# Editing a minibinder against an Actinokineospora DUF1877 protein

The surface in question belongs to a DUF1877 domain-containing protein from Actinokineospora. It is a patchwork of short helical stretches, strand residues and glycine-rich loops, where acidic side chains mingle with aromatic rings and methionines. Our binder is a helical protein of 66 residues.

Target sequence: MGMIGHYVRLPAPDVDRARSDRGWVLGLFHDPAYADRVLDTDKAWHGVQFLLERSGAPVDPVFGGAELAGPPGTAPEEAVLEFPPTRVAAIAAHLSATPFDLLAAHFDPAELTGAGVYPMIWEDPEEDLAYLGGAYRGLVELFTAAAAGGDTVLLWIS

Starting binder: SKFEKIFKQAEGLSEEEKKAYKFLGDLLENNPDKSAEKREEEFKKNPSEDFQYYYRKLFTEYRIYQ

Structure prediction before any mutation:
């Protein structure tokens, strides 16, 4: 069972709908009107977060959001996290100033495995770093585009 | 509890991190079927961003190991 990190950048008019209709939010990954607003990080979100944390990053593009306000009874494991525009701008500034090579310097397979970093298969450093680097590039692009547009970013891990 | 042993407190944890750790452990051990309701109640009582940040991190890590 995979735990995939889904990101969407939303312009301000869309955020109220996201708060009232979670089914609509979850469907955005397949909506052609939002094709340039979504990012699928696959399972890489955890490794990227770990490297950012080890590097001393002052932002957290995974756990640094707040729960999106929504209808009562939403299960915690289905929570959507919201990064409002001010937090998006702070994340974008840090990510755009931090080349992946600086994060890669913290990559240690034994340490990632020992810390339980998902998906817990850290056997080939060259392939693993390429995998994490691709997701990191996607996050930089998503957050910088979101910051430029004054967008909110939503994240759910499922 | 089992979850408290697995997520054993480390030196240097903030008070908010300790609260989140204990709350999650108690929730999973005593009220697993009502976790959404109990979480909503606790977040209303404790609006601290640090508490909620640590709760999300710990809960996500718990989900990984299920």

Structures and outcomes alike are computed rather than measured, so each change in binding reflects a prediction about that variant's interface. Every trial edits the working design, the best so far. At the outset, the binder has no reliably predicted position on the target.

## 1. F59Y

Can F59Y, which adds a hydroxyl to a helix 4 ring with no known partner yet, be regarded as beneficial? No, it is predicted to be inconsequential. The binder's position remains uncertain, so we learn little about the hydroxyl and stay with the starting sequence.

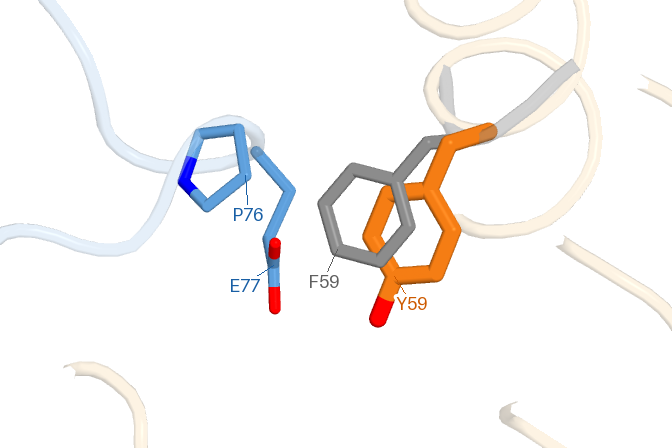
F59Y near target P76 and E77, with the old side chain gray, the new one orange and target residues blue, as in all the close-ups. Throughout, dashed lines are the polar contacts of just the one model drawn; the text goes by what most predictions agree on, which may be fewer bonds.

## 2. S35I, A36W and F43H

These helix 3 edits enlarge two small residues and make a ring more polar, at positions with no assignable contacts. Better, worse or a tie? Worse, by prediction. The variant still finds no settled placement, and no single edit can be blamed. All three are dropped.

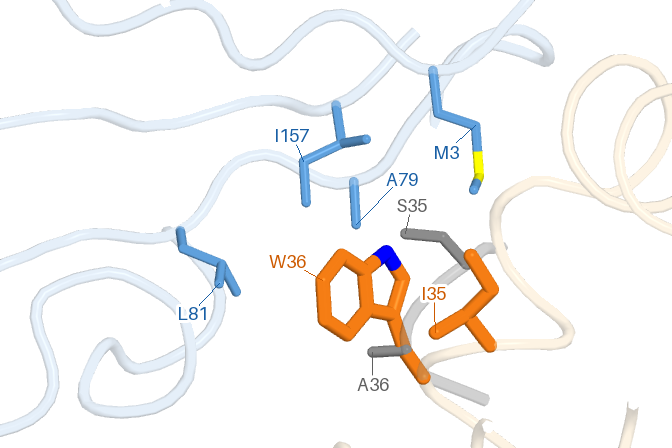
A36W and S35I with target M3, A79, L81 and I157, the old binder laid onto the new pose.

## 3. Y21L

Y21, in helix 2, likewise has no established partner. Is Y21L worth it? Probably, yes: a large gain in binding is predicted, and this becomes the working design. The binder now has a defined position, yet L21 makes no lasting contact with the target. Contacts do not explain the gain; perhaps leucine helps the binder's own helices fit together.

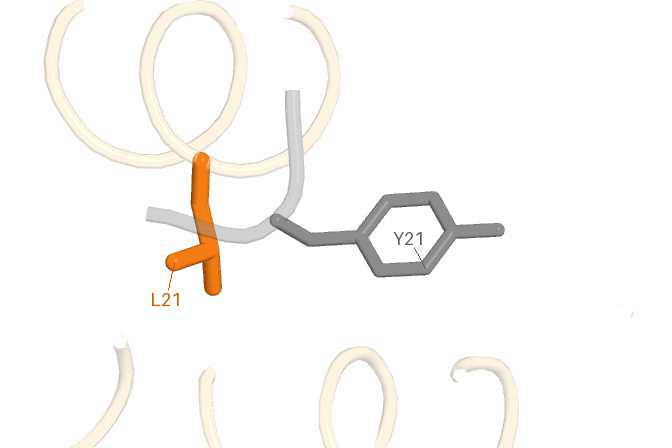
Y21L, with no target residue close enough to draw.

## 4. K5D, R63Y and I64Y

K5, in helix 1, grazes target A115. In helix 4, R63 rests against target M3 and hydrogen-bonds to the backbone of I157, while I64 nestles among target M3, Y118 and M120. Keep K5D, R63Y and I64Y, cut them, or stay indifferent? Cut; predicted binding worsens sharply. The placement becomes uncertain again. Two new rings may crowd this patch, but their effects cannot be separated from the charge reversal at position 5.

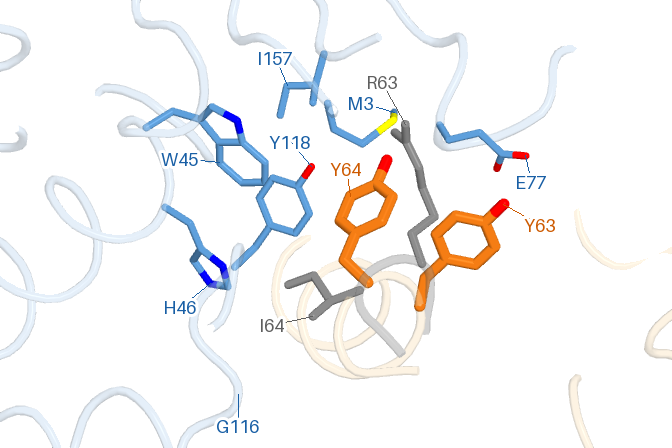
I64Y and R63Y with target residues including M3, Y118 and I157.

## 5. K5F

Does K5F, replacing the lysine that grazes target A115, favor or disfavor binding? It is predicted to favor binding, and we carry it forward. F5 lies against target F50 and A115, and binder E61 gains contact with target G116. A phenyl ring probably suits this nonpolar spot better than a flexible, charged chain.

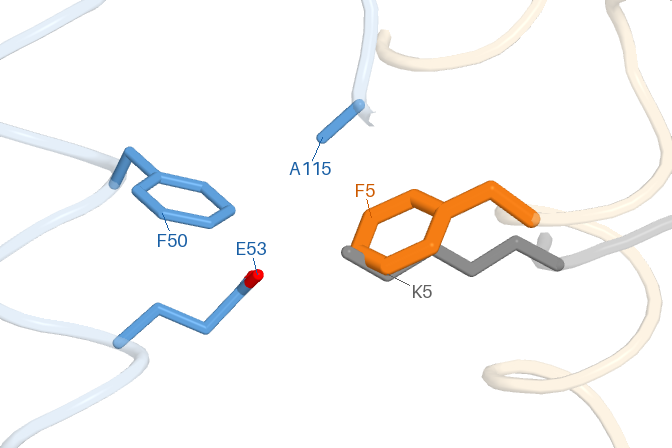
K5F with target F50, E53 and A115.

## 6. E16K

True or false: E16K, reversing a helix 2 charge with no regular target partner, changes binding very little? False; predicted binding deteriorates greatly, and E16 stays. K16 finds no partner either, but other contacts shift. Binder Q9 loses target E53, binder F43 loses target P76, and binder R39 moves its salt bridge from target E77 to E67. The effect looks indirect, possibly through the binder's internal charge balance.

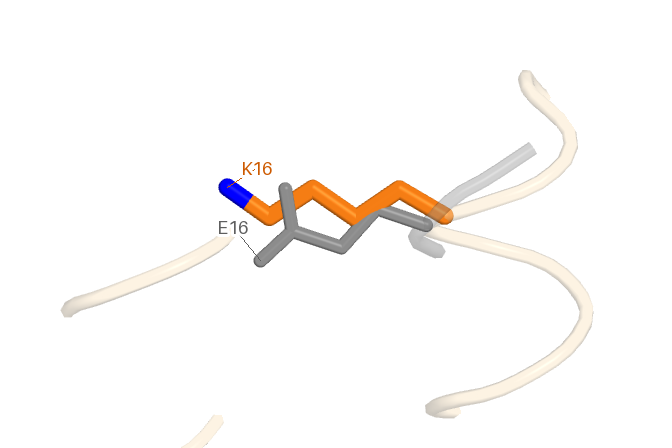
E16K, with no target residue within drawing range.

## 7. D50A

D50, in helix 4, also lacks a consistent target contact. Can D50A be regarded as beneficial? No, it is predicted to be strongly detrimental, and is discarded. The binder loses its defined position. Contacts offer no explanation, though aspartates near the start of a helix often stabilize it.

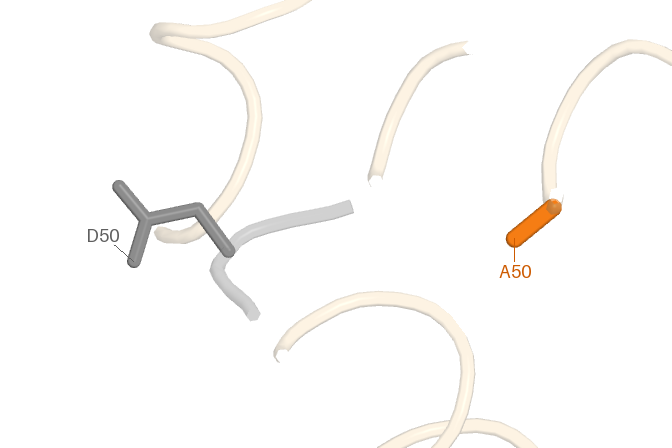
D50A laid onto the earlier design's pose, with no target residue near enough to draw.

## 8. Q9N, F59Y and Y65F

Q9, in helix 1, hydrogen-bonds to target E53; in helix 4, F59 touches target E77 and Y65 touches target M120. Is this trio better, worse or a tie? The prediction is worse, so none is kept.

N9 loses the hydrogen bond, plausibly because it is shorter. Y59 meets target P76 and hydrogen-bonds to E77, while F65 touches target G116 and M120. Elsewhere, binder F5 loses target A115, among other shifts. With gains and losses mixed, we cannot single out a cause.

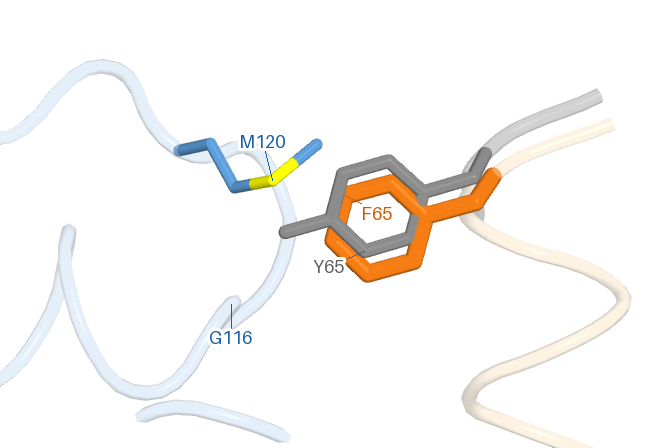
Y65F with target G116 and M120.

## 9. I64T

In the working design, I64 sits against target M3 and Y118. Is the smaller, more polar I64T worth it? Not for binding; little change is expected, and I64 stays. T64 retains both partners and adds target W45, perhaps because it shares isoleucine's branched shape. The binder gains contacts around target P72, P76 and E77 but loses those from Q9 and K57 to target E53, and from F5 to target A115.

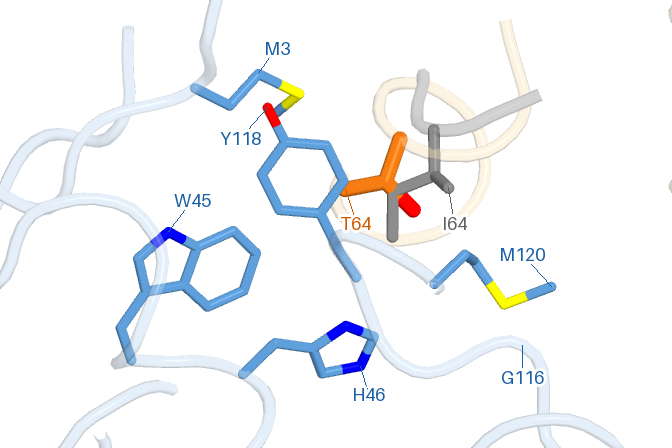
I64T with target residues including M3, W45 and Y118.

## 10. K57W

K57, in helix 4, forms a salt bridge with target E53 and lies along target F63. What is the call on K57W: keep, cut or indifferent? Cut; modelled binding falls steeply. No reliable placement survives. Lysine offers a slender nonpolar stem for the ring and a positive tip for the acid, a combination that bulky, neutral tryptophan probably cannot replace.

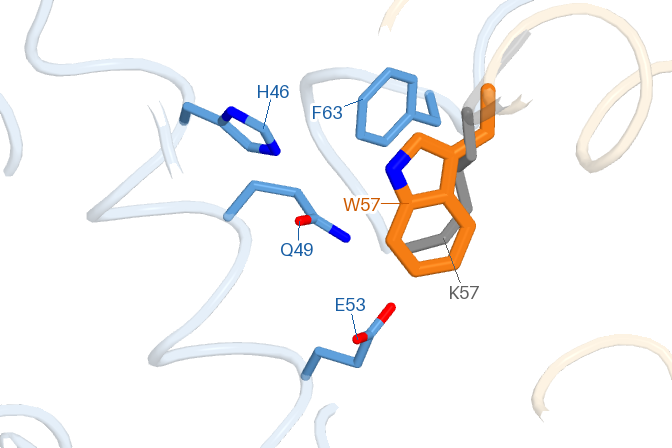
K57W laid onto the earlier design's pose, with target H46, Q49, E53 and F63.

## 11. E49R

E49, early in helix 4, makes a salt bridge with target R87. Does E49R favor or disfavor binding? It strongly disfavors predicted binding, and is set aside. The binder's position again becomes uncertain. The edit both removes a salt bridge and puts a positive charge near an arginine, so repulsion is one plausible cause.

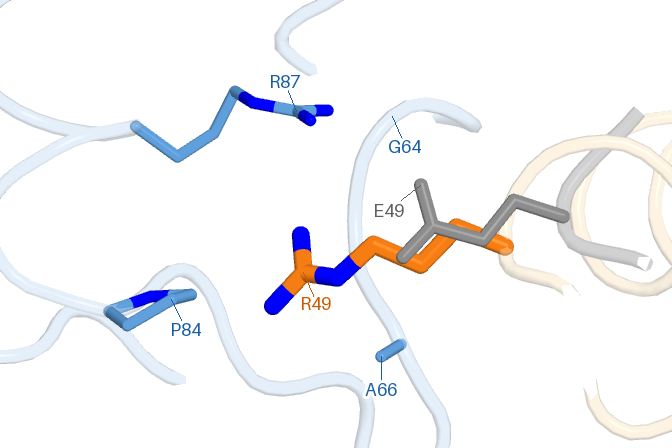
E49R with target G64, A66, P84 and R87.

## 12. E40R

E40, in helix 3, leans on target P76. True or false: E40R changes binding very little? False; a large drop is predicted, and we retain E40. R40 does form a salt bridge with target E67 and a hydrogen bond to the backbone of T74. However, binder F5, Y55 and R56 lose their links to target A115, E77 and the F63 backbone, respectively. The new bonds may pull the binder out of its better seating.

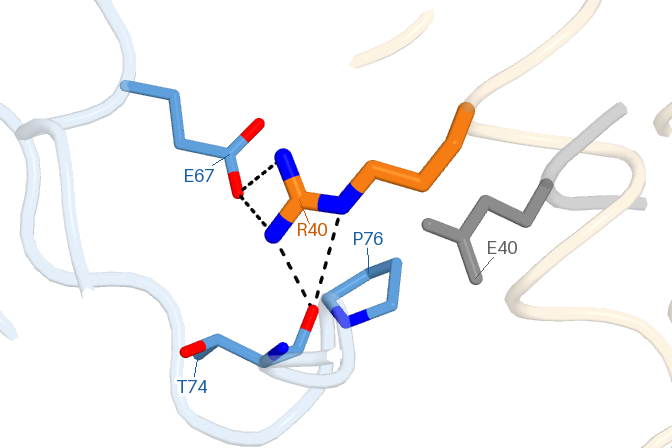
E40R with target E67, T74 and P76.

## 13. E61V

E61, in helix 4, rests against target G116. Can E61V be regarded as beneficial? No, the prediction is strongly detrimental, so it is dropped. V61 only brushes target H46 and G116. Binder Q9 loses its hydrogen bond to target E53, although contacts appear near target G73 and P76. Valine may be too short to cover this loop, and it is less comfortable in a helix.

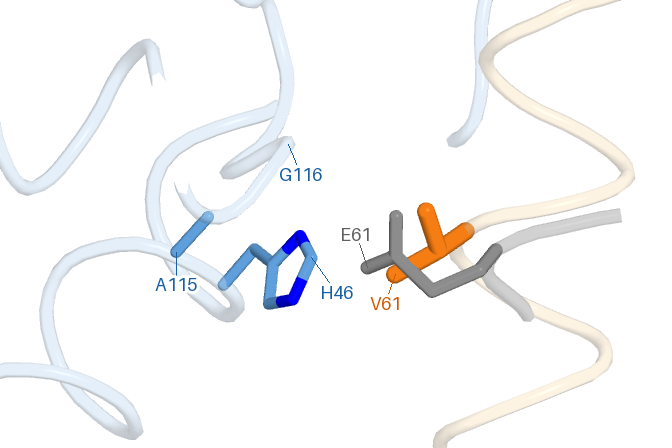
E61V with target H46, A115 and G116.

## 14. R63T

R63 lies against target M3 and hydrogen-bonds to the backbone of I157. Is R63T better, worse or a tie? Far worse, by prediction, and R63 stays. The variant has no dependable placement, as happened when R63Y came with two other edits. Arginine's long reach and hydrogen-bonding tip probably both matter here.

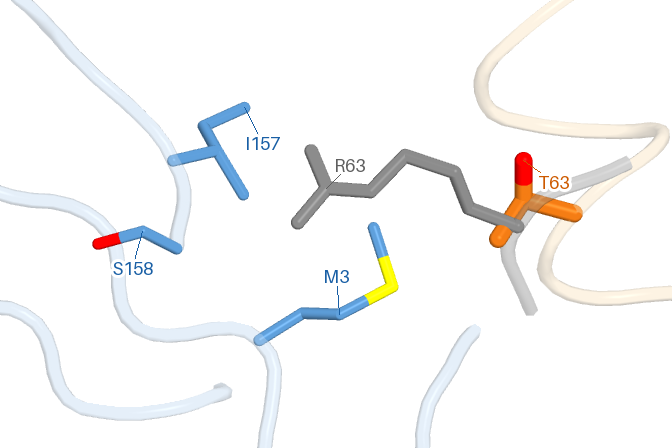
R63T with target M3, I157 and S158.

## 15. F23E, F59Y and E61Q

F23, in helix 2, has no persistent target contact, F59 touches target E77, and E61 touches target G116. Are F23E, F59Y and E61Q worth making together? Probably, yes. A gain in binding is predicted, and all three enter the working design.

E23 has no regular target partner. Y59 lies against target P76 and E77 and hydrogen-bonds to the latter. Q61 stays against target G116 and adds a hydrogen bond to its backbone; unlike valine, it preserves glutamate's length. Meanwhile, binder R39 switches from target E77 to E67, binder F43 leaves target P76, and binder Y55 loses its hydrogen bond to target E77.

The new hydrogen bonds are plausible contributors, but credit belongs to the set. F59Y tied alone in the starting design and was part of a losing trio in trial 8.

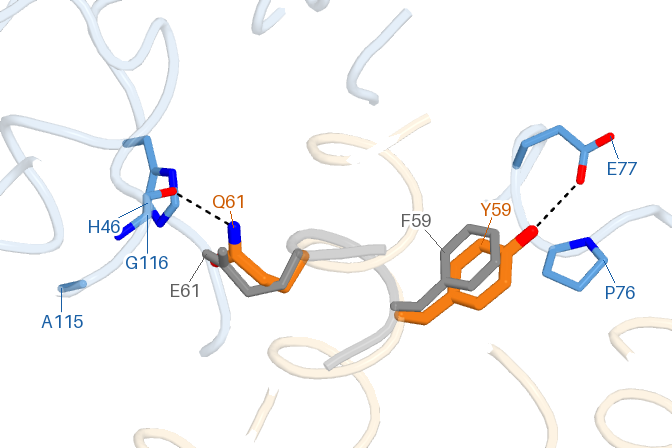
E61Q and F59Y with target H46, P76, E77, A115 and G116.

## 16. E49I

E49 now only skims target R87. Keep E49I, cut it, or stay indifferent? Indifferent; predicted binding is essentially flat, so E49 remains. I49 makes no consistent target contact. The acid seems dispensable in this design, which suggests that E49R suffered more from what it added than from what it removed.

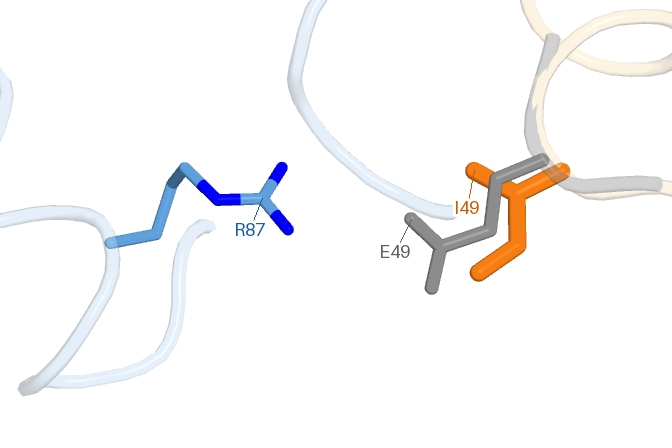
E49I with target R87.

## 17. I64F

I64 fits among target M3, Y118 and M120. Does I64F favor or disfavor binding? It is predicted to disfavor binding strongly, and is rejected. Of those partners, F64 keeps only Y118. Binder Q61 loses its hydrogen bond to target G116, though binder F5 regains target F50. Since threonine was tolerated and tyrosine appeared in a losing trio, the site probably prefers a compact side chain to a ring.

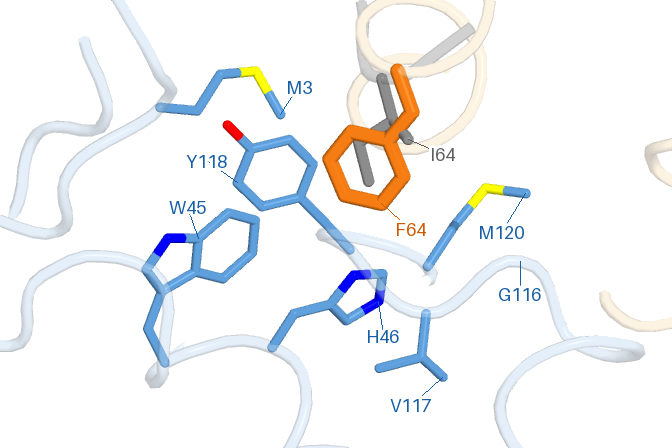
I64F with target residues including M3, G116, Y118 and M120.

## 18. E49D

True or false: E49D, shortening the acid that skims target R87, changes binding very little? True, according to the prediction, and the working design stands. D49 makes the same glancing contact. With glutamate, aspartate and isoleucine comparable, this position appears to contribute little.

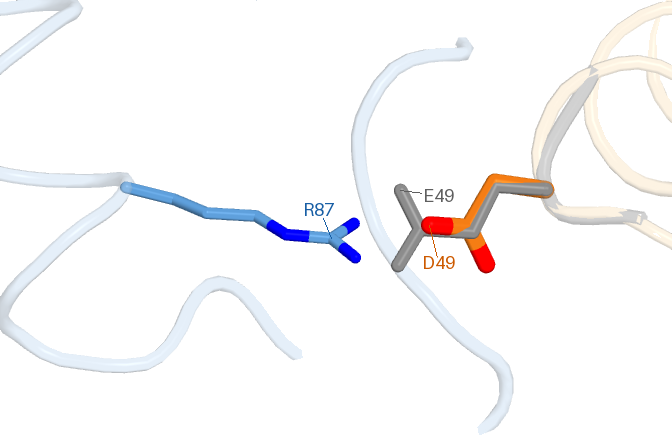
E49D with target R87.

## What this target wants

The best design overall comes from trial 15 and carries K5F, Y21L, F23E, F59Y and E61Q. Its predicted binding is far better than the start's, and its modelled interface is confident.

Final binder: SKFEFIFKQAEGLSEEEKKALKELGDLLENNPDKSAEKREEEFKKNPSEDFQYYYRKLYTQYRIYQ

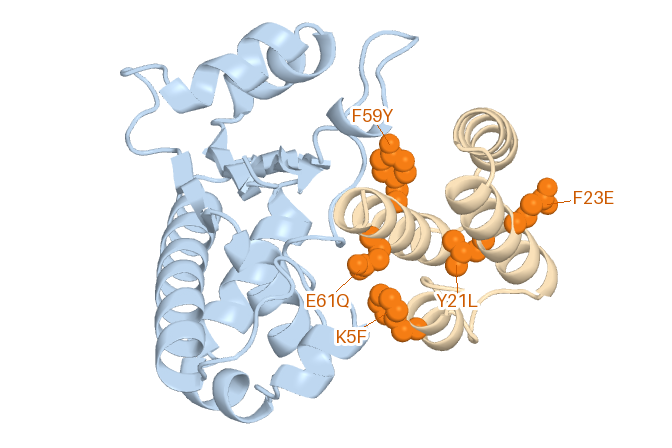
The final complex, with the target pale blue, the binder pale orange and side chains that differ from the start as orange spheres.

The predictions favor an interface carried by binder helix 4. Its Y53 and R56 hydrogen-bond to the target's D60 to G65 loop, and T60 touches target W45 and F63, though none of these binder positions was edited. Beside them, the predictions favor lysine at 57 for target E53 and F63, arginine at 63 for target M3 and the I157 backbone, and a compact, branched residue at 64 for target M3, Y118 and M120. Binder Y65 also covers target M120. Tyrosine at 59 and glutamine at 61, supported only as part of a set, supply hydrogen bonds to target E77 and the G116 backbone.

Outside that helix, the favored design sets a nonpolar ring at 5 against target A115, with binder Q9 reaching target E53 and binder R39 pairing with target E67. Binder L21, E16 and D50 appear to matter without steady target contacts.

The predictions argue against bulky rings at binder positions 57 and 64, short branched residues at 61 and 63, and reversing the negative charge at 16, 40 or 49. As E40R shows, an attractive new bond is worth judging only alongside what happens to the rest of the interface.